Shaping an antibody Fv against an actinomycete VOC domain protein

The surface covered by this antibody was a patchwork of strands, loops rich in glycine and alanine, and helices bearing both hydrophobic and charged side chains. It belonged to the target, a VOC domain-containing protein from Actinomycetes.

The target sequence was: MSAGTFVNLPADDLDRAVEFFTALGFTAGPRQPGGESAQLTLGGATHLILHTPAAFAAFAGAGVCDTATSREVIVGLGVDRPERVDALVDAAVLAGGTSLGPGQDIGFGYMRGFRDLDGHQWSFLHVPG

The starting Fv was: VH: EVQLVQSGAEVKKPGSSVKVSCKASGGTFKYYPISWVRQAPGQGLEWMGAIVPFFGTANYAQKFQGRVTITADESTSTAYMELSSLRSEDTAVYYCAREGDFGFYFAYWGQGTLVTVSS VL: NFMLTQPHSVSESPGKTVTISCTRSSGKIKGFQLQWYQQRPGSAPTTVIYEARFRPSGVPDRFSGSIDSSSNSASLTISGLKTEDEADYYCQSEGGYPYGVVFGGGTKLTVL

Computed backbone of the complex, before any changes:
């Protein structure tokens, strides 16, 4: 069993970002209207915490990355079958995200990436066996 | 592997409260959502709410807001659902359920707890 | 909020194929938020389809699922019906916070 993983990212519009990720099937937790953060469960023991840009910068002690020209991280999520890799990226595009191209056989698995509404980079990956 | 074991059946009077427990074993408890779902006799499944124990706050179905309290105790790997101001229509089997490691569905279910509300 | 509507009951003979529908009342049906559960009498539910079309490990491939966007509905199809398939079947979706989880009313499958 995994130890829990918590990914913290800034989002310009928390409501729109939560809607985007729930379209991928991720589960949103309770939040207060007008709050500075939102929590989602990404599956298993993995969680996403979205912050307003000001709250993120204060939390990190650093400026927010300009995703138009830079990447802060690529977040990879494992899935239990290869067809889910494409299905999830296609859902992200339908929800307003951007595909980073067709899925690729990377030797040990099958992977495909996208950018969310705030330009953060994600991948879904299936490793056989 | 992952198993959810619930407390035993209860008979309650109208106006009282019931607290059902759900003990998890065979896996990590505190980072996974635990939901409560009930089923009245001859009726369908009805979601009541959920908690991720690590965060400690619960999300409730609107129908039960104000009457249900969902909590978790990490030291015993046990989730609780308490329903107050009981009525005869609260007679049901109450299930706890946990999401799996892959996919967004209830992979593990407790055996159910029958709560009977009668005068 | 929304409702998921299922037929109350369906029946079919062993070896045949049955389809159970699940129609969402408002808002677009979303496959990644759509599950199917089987419940035999006296037992807790078990998952037969998740995310509209995928089977958990151990579920036979005669169980399949689909989405029809034009009718705003999902379908569970069971081919090669066996007597052990006799059960109640529930679809389930999520409305997201604050709406939570919604189950369909359930369908009783009888295998004659």
């Amino acid at each position: 069993m995994s130890a829990g993983t918590f990914v913290n990212l800034p989002a310009d519009d928390l409501d729109r970002a939560v809607e985007f990720f729930t379209a991928l099937g991720f589960t949103a937790g309770p939040r207060q209207p007008g709050g500075e953060s939102a929590q989602l469960t990404l599956g298993g023991a993995t969680h996403l915490i979205l912050h307003t840009p000001a709250a993120f910068a204060a939390f990190a002690g650093a400026g927010v990355c300009d995703t138009a020209t830079s990447r802060e991280v690529i977040v990879g999520l494992g899935v239990d079958r290869p067809e889910r890799v494409d299905a999830l990226v296609d859902a992200a595009v339908l929800a307003g995200g951007t595909s980073l191209g067709p899925g690729q056989d990377i030797g040990f698995g099958y992977m495909r990436g996208f950018r969310d509404l705030d330009g953060h980079q994600w991948s879904f990956l299936h490793v056989p066996g | 592997e992952v198993q959810l074991v619930q407390s035993g059946a209860e008979v309650k009077k109208p106006g009282s409260s019931v607290k059902v427990s759900c003990k998890a074993s065979g896996g990590t408890f505190k980072y996974y959502p635990i939901s409560w779902v009930r089923q009245a006799p001859g009726q369908g499944l009805e979601w009541m709410g959920a908690i991720v124990p690590f965060f400690g706050t619960a999300n409730y179905a609107q129908k039960f807001q104000g009457r249900v309290t969902i909590t978790a105790d990490e030291s015993t790997s046990t989730a609780y659902m308490e329903l107050s101001s009981l009525r005869s229509e609260d007679t049901a089997v109450y299930y706890c359920a946990r999401e799996g490691d892959f996919g967004f569905y209830f992979a593990y279910w407790g055996q159910g707890t029958l709560v009977t509300v009668s005068s | 909020n929304f409702m998921l509507t299922q037929p109350h009951s369906v029946s079919e003979s062993p070896g045949k194929t049955v389809t159970i529908s699940c129609t969402r009342s408002s808002g677009k049906i979303k496959g990644f938020q759509l599950q199917w559960y089987q419940q035999r009498p006296g037992s807790a539910p078990t998952t037969v389809i998740y995310e509209a079309r995928f089977r958990p490990s151990g579920v036979p491939d005669r169980f399949s699922g689909s989405i029809d966007s034009s009718s705003n509905s999902a379908s569970l199809t069971i081919s090669g019906l066996k007597t052990e398939d006799e059960a109640d079947y529930y679809c389930q979706s999520e409305g997201g916070y604050p709406y939570g989880v919604v189950f369909g009313g359930g369908t009783k499958l009888t295998v004659l």

Binder residues are marked VH or VL and numbered sequentially along each chain. All structures and effects on binding were computed, with nothing measured. Each trial altered the working design, the best so far, and was compared with it.

Trial 1 combined VH Gly100 to Ser with VL Phe54 to Leu. The glycine grazed target Gly44, while the phenylalanine lay against target Arg81, Glu83 and Arg84. Predicted binding was much weaker, and the starting design stayed. No reliable pose emerged. Leucine may have covered those long charged side chains less well than a flat ring, or serine may have crowded the loop.

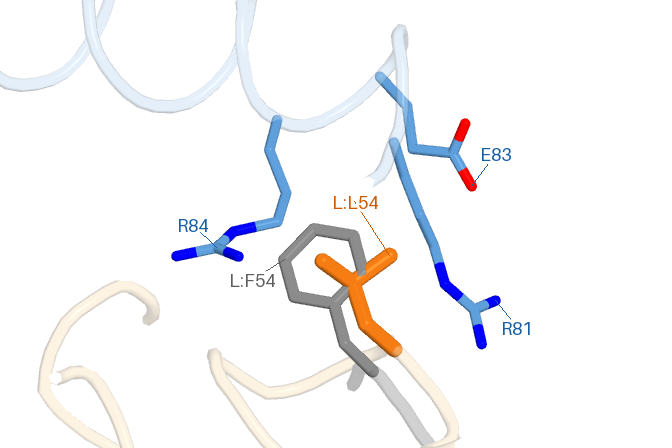
VL Phe54 to Leu beside target Arg81, Glu83 and Arg84, with the old side chain gray, the new one orange and target residues blue. Dashes in these pictures mark polar contacts in a single prediction; the text goes by what most predictions agree on, which may be fewer bonds.

Trial 2 paired VH Phe102 to Tyr with VL Phe54 to Val. The VH ring rested on target Val79 and Asp80, next to the charged patch under the VL ring. This gave a predicted loss and was set aside. The variant could not be placed with confidence, but a second aliphatic replacement of VL Phe54 fitted the idea that its ring mattered.

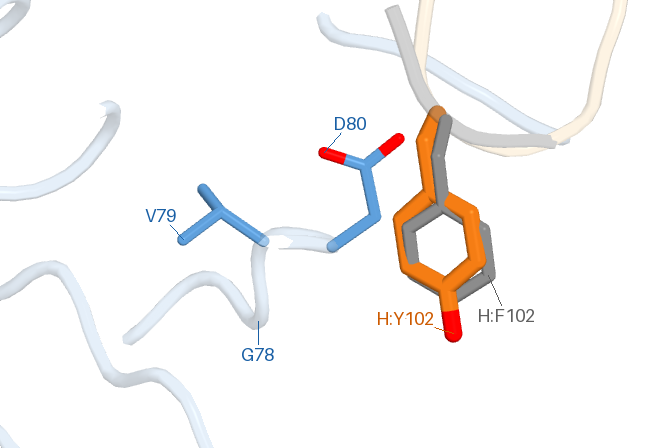
VH Phe102 to Tyr beside target Gly78, Val79 and Asp80.

In trial 3, VH Phe102 to Leu changed that same ring on target Val79 and Asp80, while VL Gly95 to Asp changed a residue without steady contact. Predicted binding was stronger, and both entered the working design. The leucine only brushed target Gly78 and Asp80, and the aspartate found no lasting partner. Nearby, VL Gly96 gained a backbone hydrogen bond with target Ala28, and VL Tyr97 moved from target Pro30 to Val18 and Ala28. VL Tyr50 lost its packing against target Arg84. A resettling of the third VL loop may explain the gain.

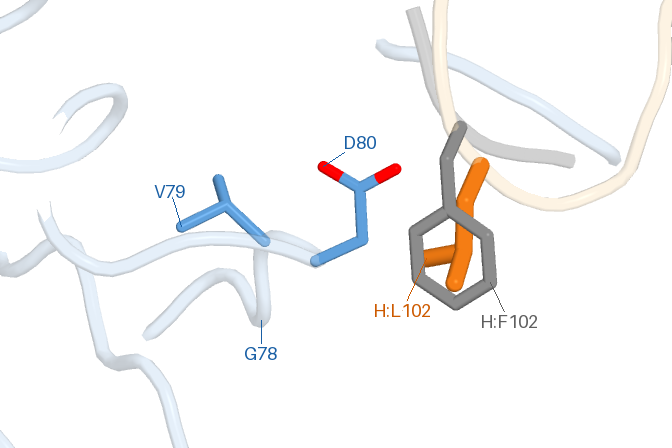
VH Phe102 to Leu beside target Gly78, Val79 and Asp80.

Trial 4 made VH Phe54 to Tyr and VL Phe32 to Leu. The first ring touched target Phe6, and the second target Leu24, Gly25 and Ala91. The result was a predicted gain, and both were carried forward. The tyrosine stayed on target Phe6, the leucine met target Leu24, Ala87, Leu88 and Ala91, and VL Tyr50 regained target Arg84. Leucine plausibly nested better among these aliphatic helix residues, though either substitution could have contributed.

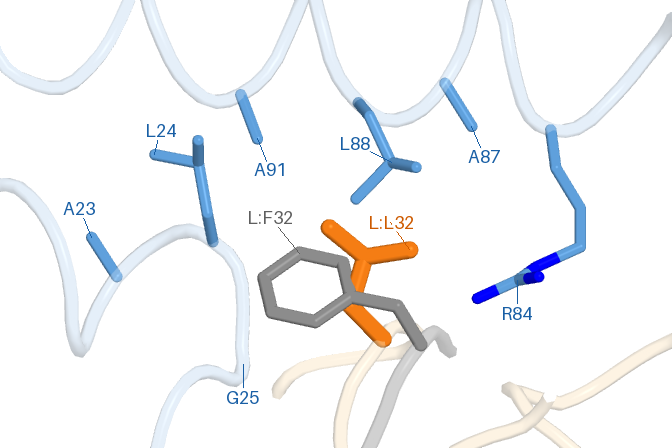
VL Phe32 to Leu among target Leu24, Gly25, Ala87, Leu88 and Ala91.

Trial 5 introduced VH Tyr31 to Met and VL Arg55 to Lys. The tyrosine covered target Ala3, Gly4, Phe6 and Ala45, with a hydrogen bond from its backbone to His47; the arginine just reached target Arg81. A large predicted loss followed, and neither was kept. There was no dependable pose, but flexible methionine was probably a poor stand-in for a broad ring spanning several segments of the target.

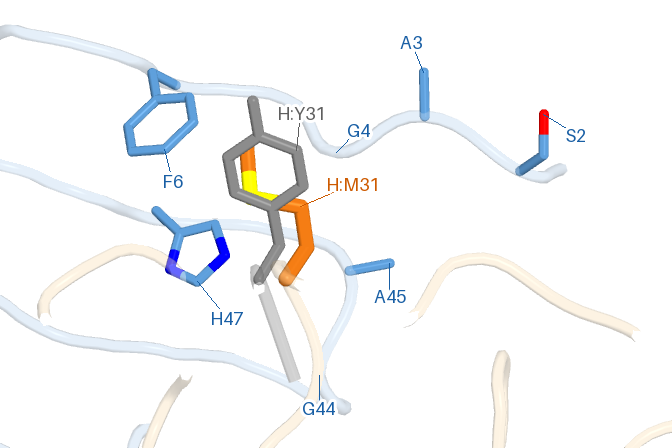
VH Tyr31 to Met near target Ala3, Gly4, Phe6, Ala45 and His47.

Trial 6 joined VH Ala58 to Gly with VH Leu102 to Glu. The alanine skimmed target Pro30. The leucine by now lay against target Asp80, its backbone hydrogen bonded to target Arg84. Predicted binding was far weaker, and the pair was dropped. No trustworthy complex was found. A carboxylate beside target Asp80 could have been repelled, and glycine could have loosened the second VH loop.

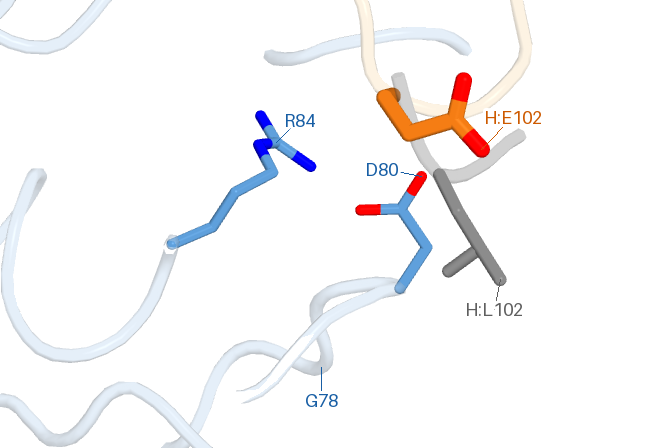
VH Leu102 to Glu beside target Gly78, Asp80 and Arg84.

In trial 7 came VH Phe55 to Thr and VL Gly96 to Asn. The phenylalanine sat across target Phe6, Gln39 and His47, and the glycine lightly touched target Thr22 and Ala28. The predicted loss was large, leaving the working design unchanged. The pose was uncertain, but threonine was probably too short to bridge those strand residues, and asparagine may have added strain.

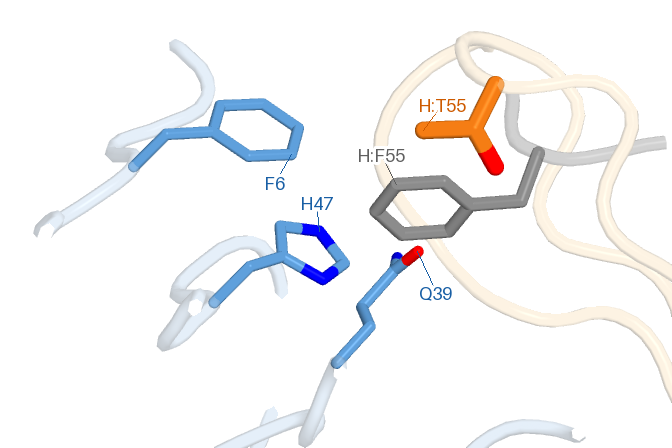
VH Phe55 to Thr against target Phe6, Gln39 and His47.

Trial 8 combined VH Thr28 to Leu with VL Gly96 to Met. The threonine hydrogen bonded to the backbone of target Ser2, and the glycine still grazed target Thr22 and Ala28. Predicted binding weakened, so neither stayed. Leucine now leaned on target Ser2 and methionine on target Thr22, while VL Tyr97 gained a hydrogen bond to the backbone of target Asp15. These contacts apparently did not repay the loss of threonine's hydroxyl or glycine's backbone freedom.

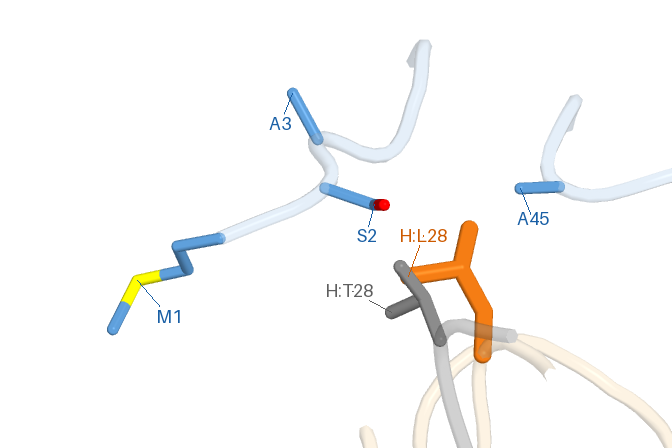
VH Thr28 to Leu near target Met1, Ser2, Ala3 and Ala45.

Trial 9 made VL Glu94 to Asp and VL Gly96 to Leu. Both old residues had only glancing contacts, the glutamate with target Gly25 and the glycine with target Thr22 and Ala28. The pair brought a predicted loss and was discarded. Aspartate made no steady contact, leucine reached target Glu19 and Thr22, and VH Phe104 lost target Gly43. Every replacement of VL Gly96 had accompanied a loss, suggesting that this loop preferred glycine there.

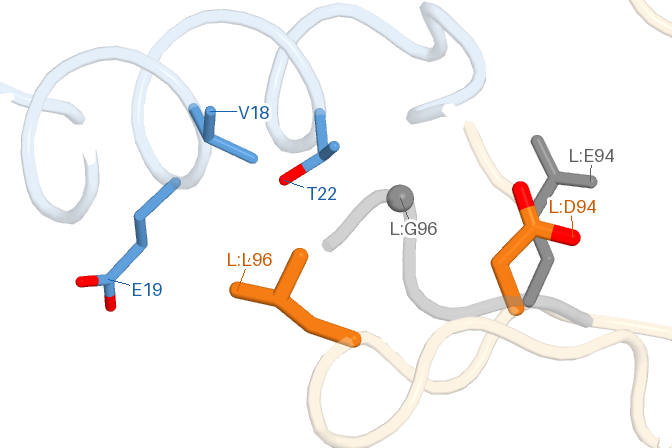
VL Gly96 to Leu and VL Glu94 to Asp near target Val18, Glu19 and Thr22, with the old binder superimposed on the new pose.

Trial 10 paired VH Phe55 to Ser with VL Gln33 to Thr. The ring spanned target Phe6, Gln39 and His47, and the glutamine hydrogen bonded to the backbone of target Thr22. Predicted binding came out much weaker, and the working design stood. No convincing pose was obtained; both shorter side chains may have fallen short of their former partners.

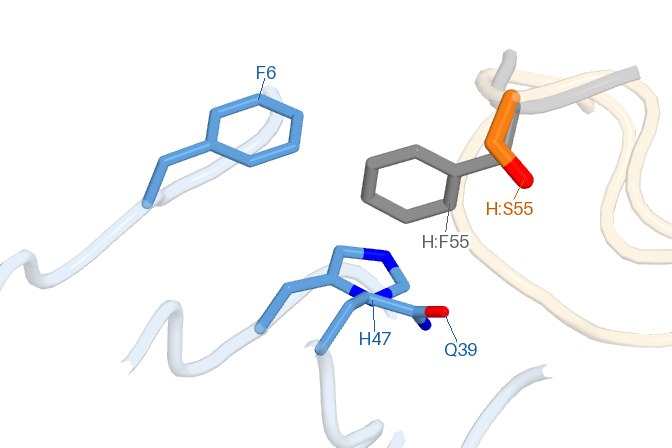
VH Phe55 to Ser near target Phe6, Gln39 and His47, with the variant superimposed on the earlier design's pose.

Trial 11 introduced VL Tyr97 to Ser and VL Gly100 to Ser. The tyrosine now rested on target Arg31, and the glycine had no regular partner. This was a predicted gain, and both joined the working design. Neither serine touched the target consistently, so the contacts did not explain the result. The tyrosine's changing partners suggested only that it had never been a firm anchor.

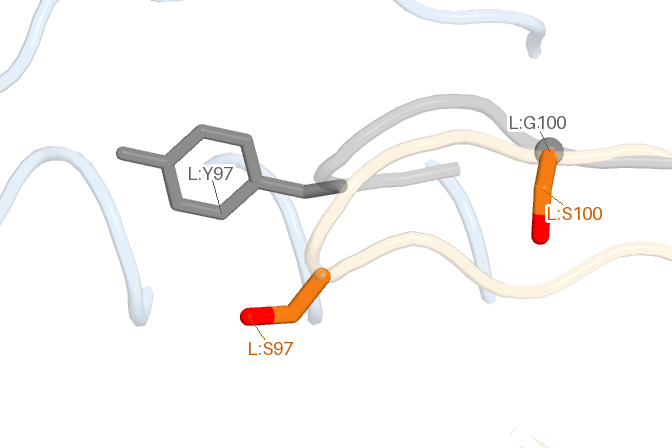
VL Tyr97 to Ser and VL Gly100 to Ser, with the old binder superimposed on the new pose and no target residue near enough to draw.

Trial 12 made VH Glu99 to Ala and VL Glu94 to Ser. The VH glutamate lay against target Thr27, while the VL glutamate brushed target Thr22, Gly25, Phe26 and Thr27. Weaker predicted binding kept both substitutions out. Neither new residue held a contact, so the longer side chains may have been needed to reach this target loop.

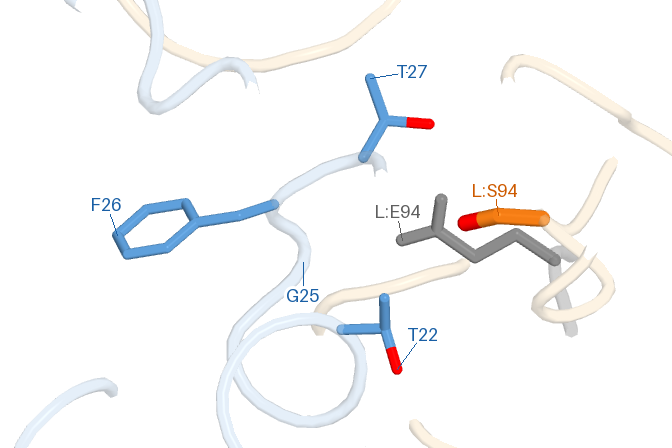
VL Glu94 to Ser near target Thr22, Gly25, Phe26 and Thr27.

Trial 13 combined VH Phe55 to Ser with VL Leu32 to Ile. The phenylalanine covered target Phe6, Gln39, His47 and Ile49, and the leucine target Leu24, Ala87 and Leu88. There was a large predicted loss, and neither was retained. Isoleucine kept leucine's partners, but serine scarcely reached target Gln39. VH Tyr31 and Tyr54 picked up packing on target His47, and the latter a hydrogen bond to target Gln39, while VH Val52 lost target His47 and VH Asn59 lost target Gly29. The missing ring was the likelier cause, consistent with trials 7 and 10, although it was never removed alone.

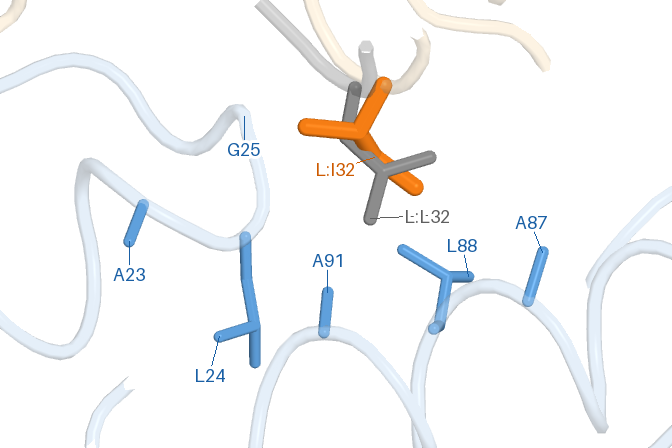
VL Leu32 to Ile among target Leu24, Ala87, Leu88 and Ala91.

Trial 14 paired a reversion, VH Tyr54 to Phe, with VH Asp101 to Thr. The tyrosine touched target Phe6, and the aspartate shared a backbone hydrogen bond with target Gly44. Predicted binding was far weaker, and the pair was rejected. No reliable pose remained. Since earlier designs had accommodated that phenylalanine, suspicion fell on threonine, whose branching might have distorted the third VH loop.

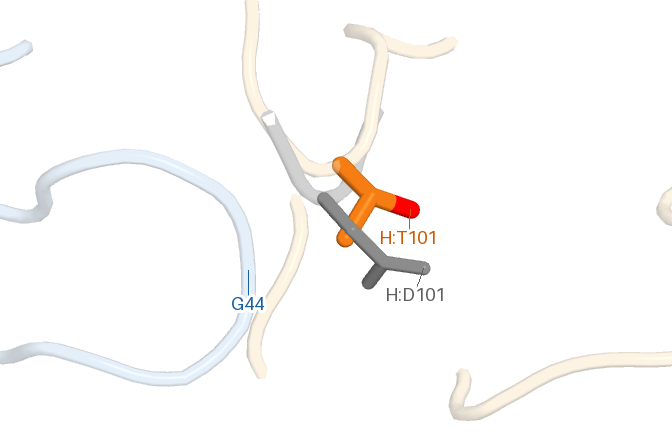
VH Asp101 to Thr beside target Gly44.

The best design overall was the one from trial 11, with much stronger predicted binding than the start. It carried Phe54 to Tyr and Phe102 to Leu in VH, and Phe32 to Leu, Gly95 to Asp, Tyr97 to Ser and Gly100 to Ser in VL.

Its sequence was: VH: EVQLVQSGAEVKKPGSSVKVSCKASGGTFKYYPISWVRQAPGQGLEWMGAIVPYFGTANYAQKFQGRVTITADESTSTAYMELSSLRSEDTAVYYCAREGDLGFYFAYWGQGTLVTVSS VL: NFMLTQPHSVSESPGKTVTISCTRSSGKIKGLQLQWYQQRPGSAPTTVIYEARFRPSGVPDRFSGSIDSSSNSASLTISGLKTEDEADYYCQSEDGSPYSVVFGGGTKLTVL

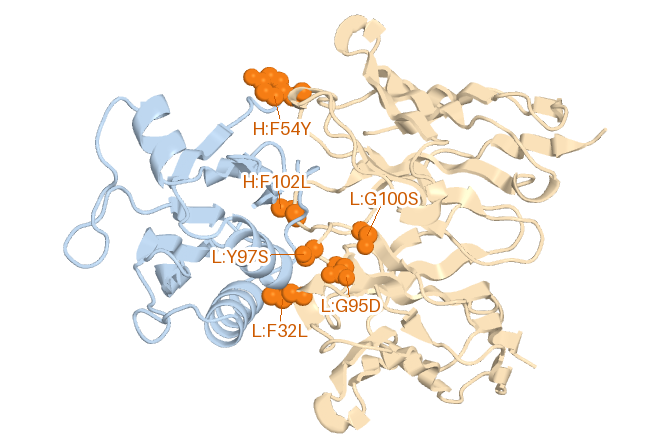
The whole final complex, with the target pale blue, the binder pale orange and side chains that differ from the start as orange spheres.

So what did this target want? Substitutions always came in pairs, which makes each assignment an inference. The predictions favored aromatic rings at VH Tyr31 and Phe55 around target Phe6, with VH Tyr54 alongside, and at VL Phe54 over target Arg81, Glu83 and Arg84. They favored leucine at VL position 32 against the hydrophobic helix residues and at VH position 102 beside target Asp80. They also favored keeping the hydrogen bonds of VH Thr28, VH Asp101 and VL Gln33, and the reach of VH Glu99 and VL Glu94. The packing of VH Phe104, the hydrogen bond from VL Tyr50 to target Asp80 and the salt bridge from VL Glu51 to target Arg84 were part of the modelled interface, but those residues were never varied.

The predictions argued against small polar residues at VH position 55, a negative charge at VH position 102, and bulk in place of VL Gly96, even where it added contacts.